# Designing a minibinder for Bemisia tabaci protein D2

The target is protein D2 isoform X2 from Bemisia tabaci.

Target sequence: MEVVFTGTNCPEDGRLVNFGNEIDPAETKEEPSIEWPADPNLNYALVFIDPDAPSKALPTMREWQHWLVVNIPGNDITSGKVLTEYEGASPPNGTGPHRYVFVVYQQPRENMTFDEPTIMKGSEQYRAIFCTKSFADENKLGKPIAVNFFQSEVPKREEDLSLIDSIN

Starting binder: MIFSMYLDGKKYEFDEEDIRELGEFLKEKYGEYDEDESLEQIFSDIVYNPFISDDEELLALLKKEGN

All structures and binding effects here are computed rather than measured, and could be mistaken.

## The first strand and the helices

Problem: What does Y6K do in the binder's first strand?

Solution: The candidate is inferior to the start by the score. Y6 makes a backbone hydrogen bond with target F19 and rests against G20 and N21. With lysine, no reliable complex emerges, so the ring may help seat the strand.

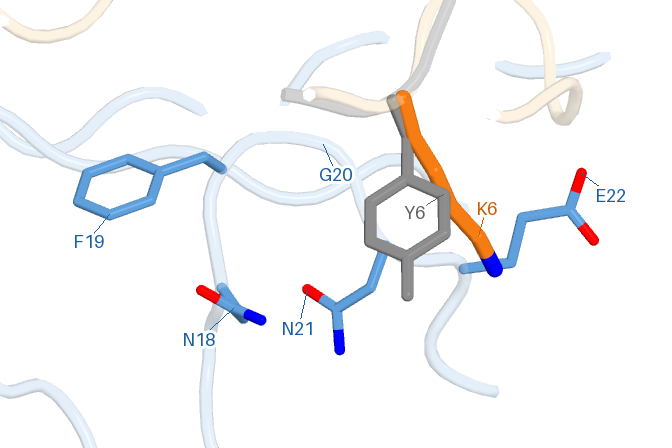
Y6K near target F19, G20 and N21, with the old side chain gray, the new one orange and target residues blue. The close-ups each come from a single predicted structure, whose polar contacts are dashed; the text follows the consensus of the predictions, so the two can differ.

Problem: How does D18N, in the binder's first helix, fare?

Solution: A weaker binder is expected. D18 has no lasting target contact, yet the candidate's placement becomes uncertain. The contacts do not explain why.

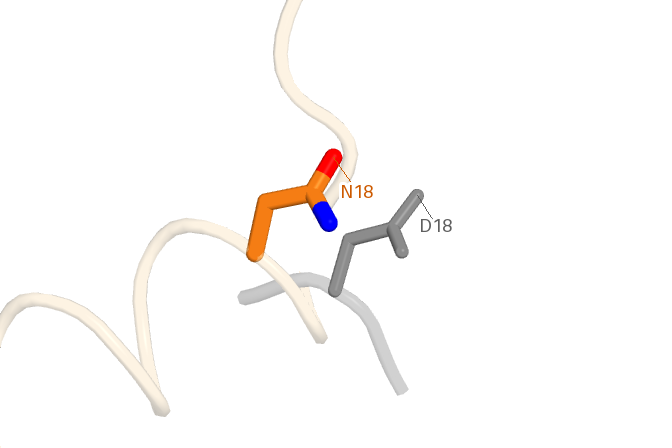
D18N, with no target residue close enough to draw.

Problem: What follows from V47Q and S53W in the second helix, with D54E just beyond?

Solution: By the score, the candidate is inferior. V47 lies against target F19, V147 and F149, S53 hydrogen-bonds to R99, and D54 forms salt bridges with R62 and R99. No dependable binding position remains. Polar glutamine may suit that hydrophobic patch poorly, but no change is isolated.

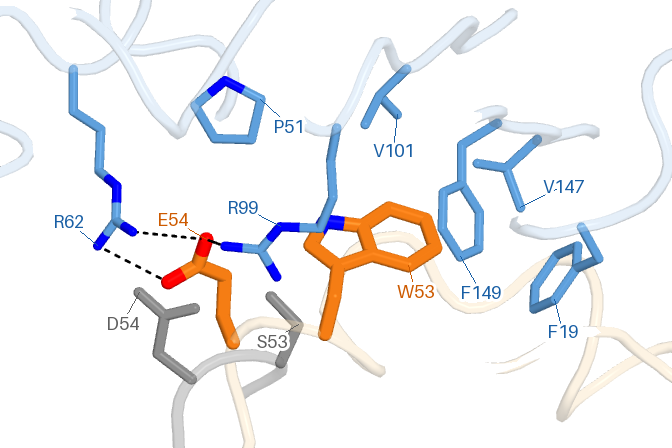
S53W and D54E amid target P51, R62 and R99.

Problem: How does Y6E compare with the start?

Solution: It is expected to bind more weakly. As with lysine, the model cannot place the binder reliably. Both charges fare poorly, suggesting that the ring's fit against target G20 and N21 matters.

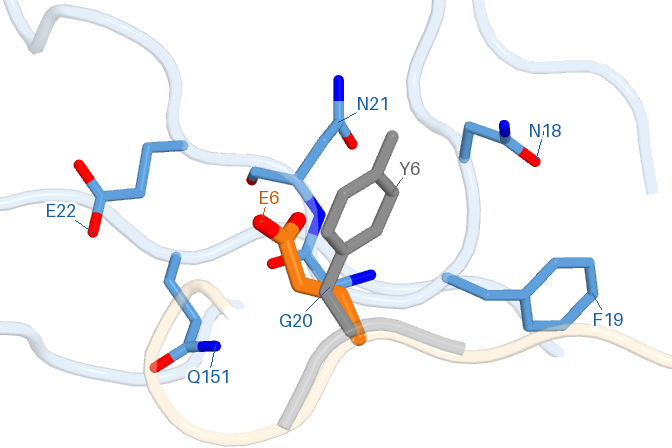
Y6E laid onto the earlier pose, near target F19, G20 and N21.

Problem: What happens with S4H in the strand plus S44A and F51V in the second helix?

Solution: The candidate is far superior by the score and becomes the best design so far, keeping all three changes. S4 only grazes target F19, whereas H4 lies against N18 and F19 and hydrogen-bonds to N18. A44 preserves the serine's contact with target V147, and position 51 has no steady contact before or after. Histidine's reach is a plausible contributor, though the credit cannot be divided.

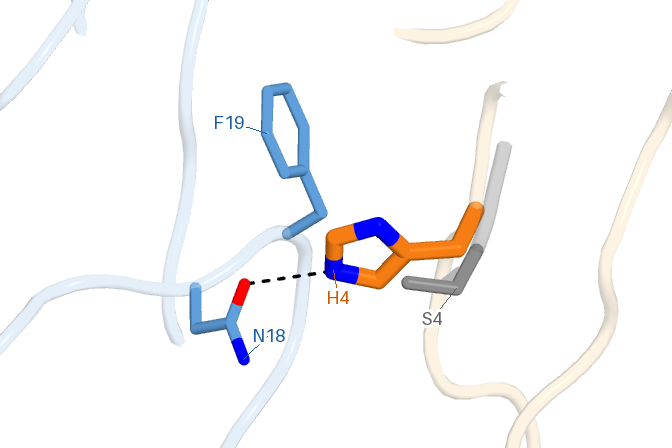
S4H beside target N18 and F19.

## The second helix and its neighbors

Problem: What is the effect of P50K in the second helix?

Solution: Weaker binding is expected than for the best design so far. P50 sits against target P51, R62 and E63, while K50 merely brushes R99. Binder D8 gains a salt bridge to target K56, but S53 loses its hydrogen bond to R99. Lysine's positive charge may be unwelcome near the target's arginines.

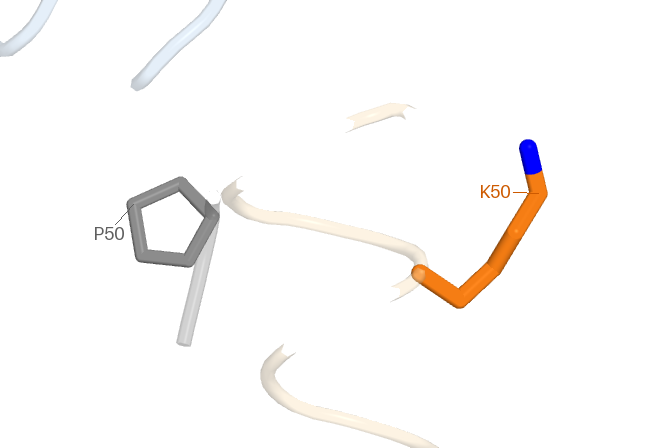
P50K, with the old binder laid onto the new pose and no target residue near enough to draw.

Problem: How does H4R fare with the helix changes D45F and N49A?

Solution: This candidate is far inferior by the score. Beforehand, H4 hydrogen-bonds to target N18, D45 pairs with K143 and N49 skims K133. Afterward, no trustworthy complex forms. Losing polar partners could be responsible, but the effects are inseparable.

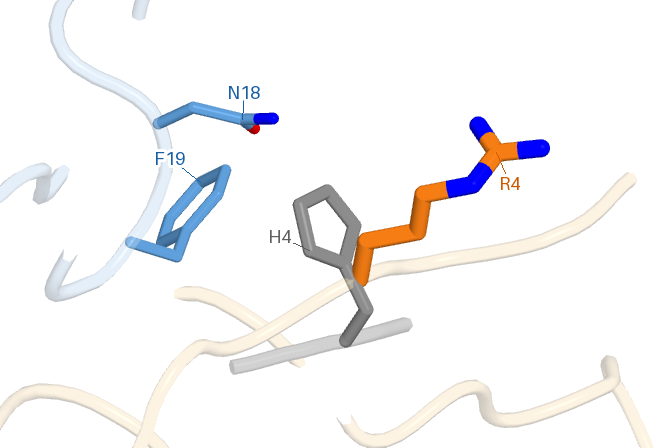
H4R beside target N18 and F19.

Problem: What comes of combining D18N, Y48F and S53A?

Solution: A much weaker binder is expected. Y48 nestles against target V103, T132 and P144, and S53 hydrogen-bonds to R99. Both lose their hydroxyl groups, and the placement becomes unreliable. D18N, away from the interface, is already unfavorable alone, so the hydroxyls need not be the cause.

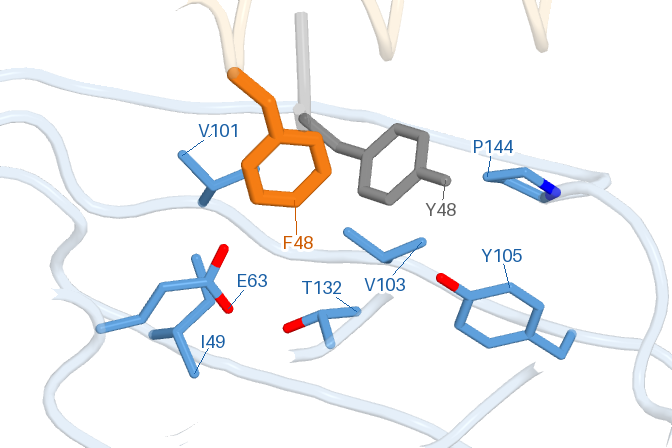
Y48F amid target V103, Y105, T132 and P144.

Problem: What does P50T do?

Solution: Much stronger binding is expected, and this becomes the best design so far. T50 gives up proline's contacts with target P51, R62 and E63 and only brushes R99. Elsewhere, binder D8 pairs with target K56, Q41 hydrogen-bonds to the P144 backbone, and V47 meets F19. Replacing rigid proline may let the helix settle differently. Lysine removes proline too, so threonine's small, neutral side chain probably matters.

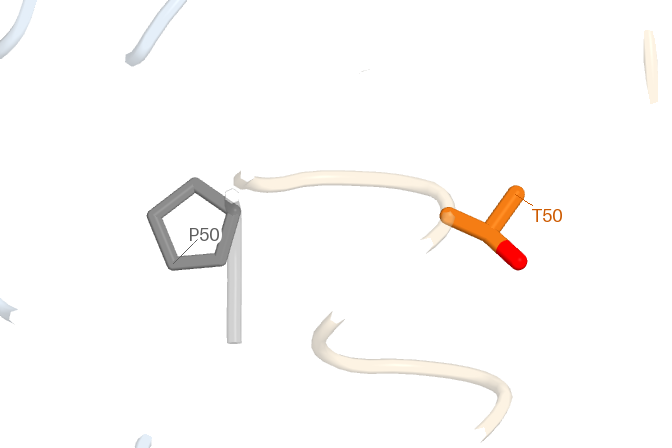
P50T, with the old binder laid onto the new pose and no target residue within drawing range.

## The hydrophobic face and the strand beside it

Problem: How do H4T, V51L and I52Y fare together?

Solution: The score rates them far inferior. T4 loses the hydrogen bond to target N18. L51 touches target R99, V101 and F149, as V51 now does, and Y52 adds E63 to isoleucine's partners I49 and V101. Binder D54 loses its salt bridge to target R99. The larger side chains may displace the helix end.

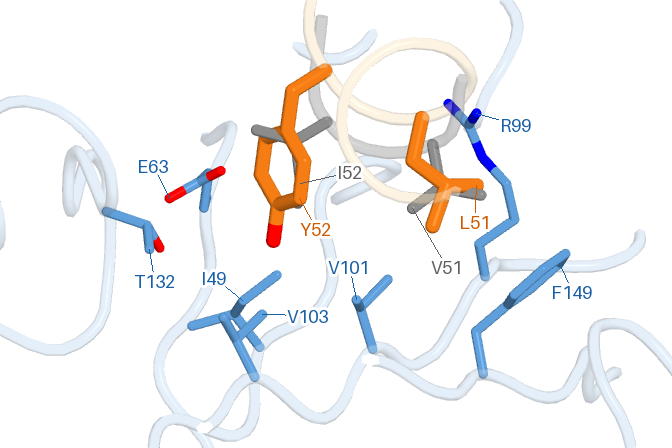
V51L and I52Y near target I49, E63, R99, V101 and F149.

Problem: What results from H4L, Y48W and, in the third helix, L62V?

Solution: The candidate is about level by the score and is not kept. W48 retains target V103, P144 and V147 and adds I49, V101 and T132, while binder I52 loses I49 and V101. L4 gives up the hydrogen bond to target N18, and binder position 62 stays out of contact. Gains and losses may cancel.

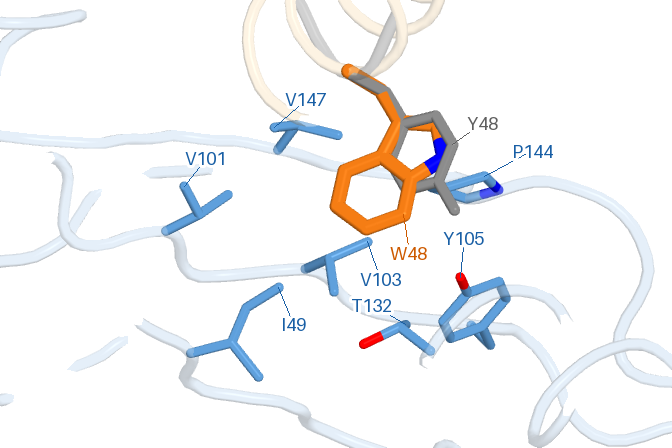
Y48W amid target I49, V101, V103, T132, P144 and V147.

Problem: What does M5N do in the strand?

Solution: It is expected to make a weaker binder. M5 rests on target F19 and F149, whereas N5 holds no steady contact. The backbone hydrogen bond with target F19 moves from binder Y6 to H4. A short, polar side chain apparently lets the strand slip along this aromatic patch.

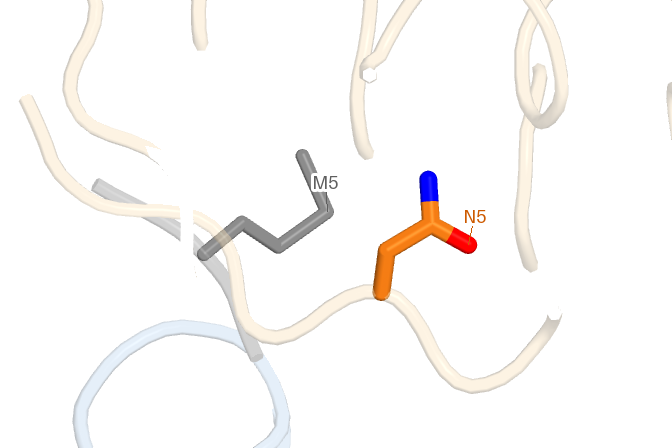
M5N, with the old binder laid onto the new pose and no target residue close enough to show.

Problem: How does the set H4I, Q41T and Y48F compare?

Solution: Far weaker binding is expected. I4 loses the hydrogen bond to target N18, and T41 loses the one to the P144 backbone. F48 keeps tyrosine's partners and adds target T132 and K133. Wider ring contact does not rescue the combination, perhaps because of the missing hydrogen bonds.

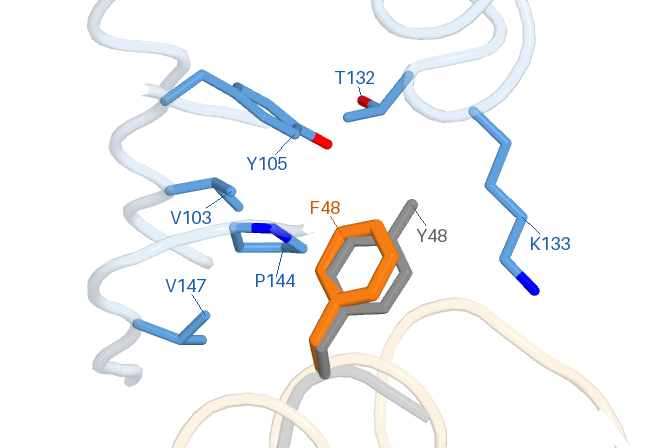
Y48F near target V103, T132, K133, P144 and V147.

Problem: What happens with Q41W, V47Y and I52L, all in the second helix?

Solution: By the score, the result is far inferior. Q41 bonds to the target's P144 backbone, V47 fits against F19, V147 and F149, and I52 against I49 and V101. The candidate has no credible docked position, possibly because the new rings crowd this face.

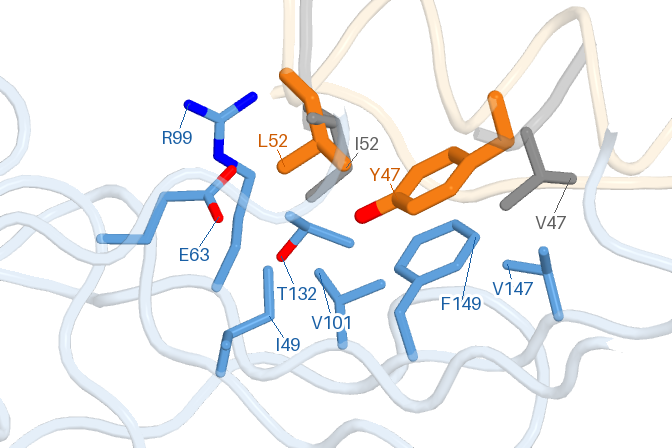
V47Y and I52L near target I49, V101, V147 and F149.

## The charged rim and nearby contacts

Problem: What follows from the loop change E37D with the helix changes D45N and I52V?

Solution: The candidate is superior by the score, and all three pass into the best design so far. D37 keeps the salt bridge to target K143. N45 trades its own for a hydrogen bond to the P144 backbone, which binder Q41 relinquishes. V52 retains target I49 and V101 and adds a backbone hydrogen bond to R62. Binder E32 also pairs with target K133. Shorter side chains may allow closer seating, though none is tested alone.

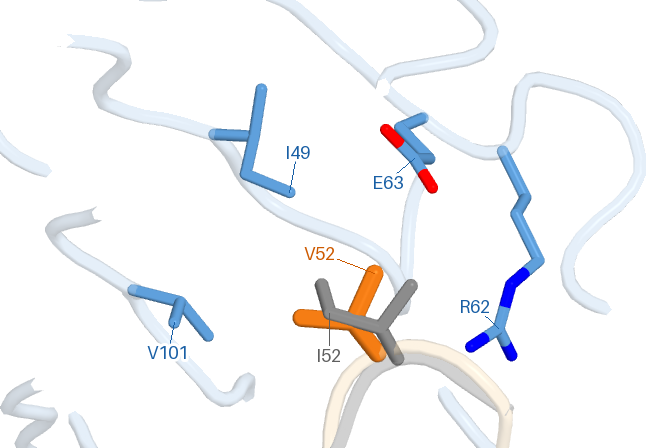
I52V beside target I49, R62, E63 and V101.

Problem: How does Y6H fare with the loop changes D34N and D54M?

Solution: The expectation is a weaker binder. H6 preserves the contacts with target F19 and G20, while N34 loses a faint touch on K143. M54 leans on target P51 and R62 but cannot form aspartate's salt bridges to R62 and R99. That loss may outweigh escaping the like charge of target D52.

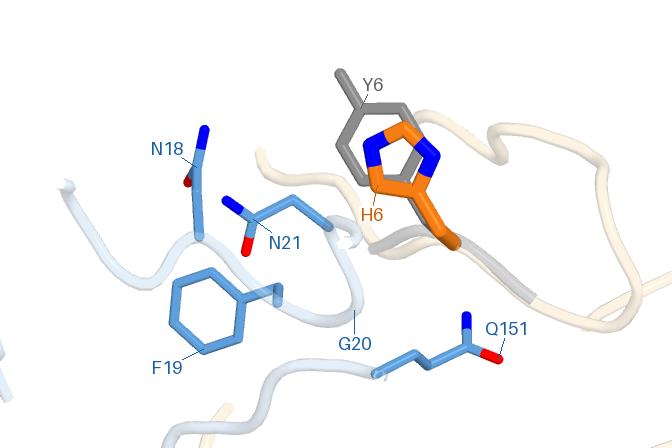
Y6H near target F19, G20 and N21.

Problem: What do H4S, Y6K and V52L do together?

Solution: They are inferior by the score. S4 loses the hydrogen bond to target N18, though K6 here keeps the backbone bond to F19. L52 leaves target V101 for P51 and T132, and binder E32 and N45 lose their bonds to target K133 and P144. Leucine may shift the helix, but Y6K is also unfavorable alone.

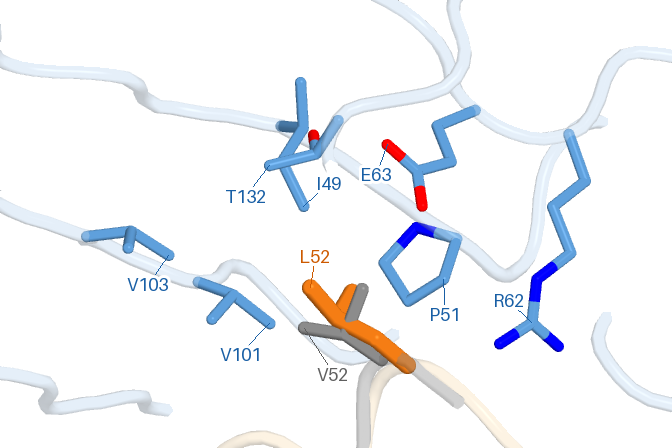
V52L amid target I49, P51, R62, V101 and T132.

Problem: What is the outcome of Y6L, D37N and D54Y?

Solution: This is expected to be a far weaker binder. L6 keeps the backbone bond to target F19, while N37 loses the salt bridge to K143. Y54 hydrogen-bonds to target R62 and R99 in place of salt bridges. Neutral groups seem poor substitutes for acids at these basic sites.

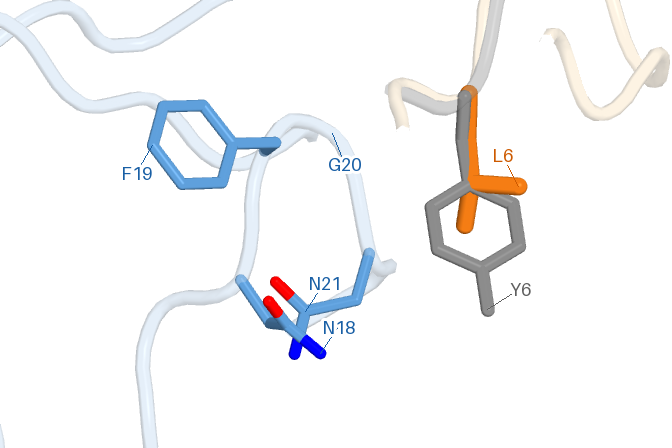
Y6L near target N18, F19, G20 and N21.

## What the target wants

The best design overall carries S4H, E37D, S44A, D45N, P50T, F51V and I52V. It is far superior to the start by the score, with a confidently predicted interface.

Final binder: MIFHMYLDGKKYEFDEEDIRELGEFLKEKYGEYDEDDSLEQIFANIVYNTVVSDDEELLALLKKEGN

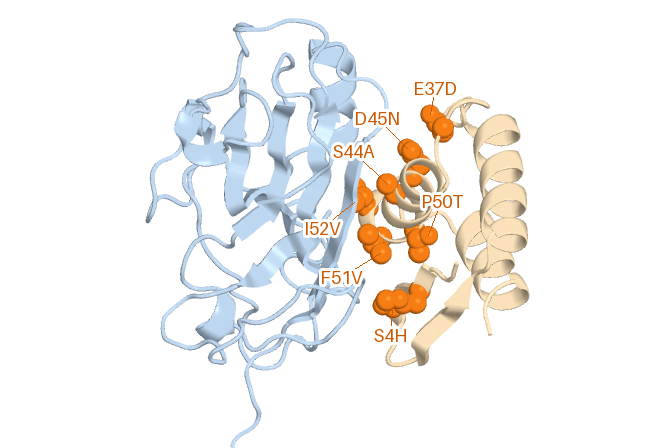
The final complex, with the target pale blue, the binder pale orange and changed side chains as orange spheres.

The predictions favor a binder strand paired with the backbone of target F19, with tyrosine at position 6, hydrophobic methionine at 5, and histidine at 4 reaching target N18.

On the second helix, they favor compact side chains at 44, 47, 51 and 52 against target I49, V101, V147 and F149. An aromatic ring at 48 covers target V103 and P144, N45 bonds to the P144 backbone, and threonine is preferred at 50.

Around the rim, they favor acids: binder D8, E32, D37 and D54 meet target K56, K133, K143 and the R62/R99 pair, respectively.

They disfavor a charge at binder position 6, asparagine at 5 or 18, and lysine at 50. Enlarging 47, 51 or 52 and neutralizing 37 or 54 also look unfavorable, though that evidence comes only from combined changes.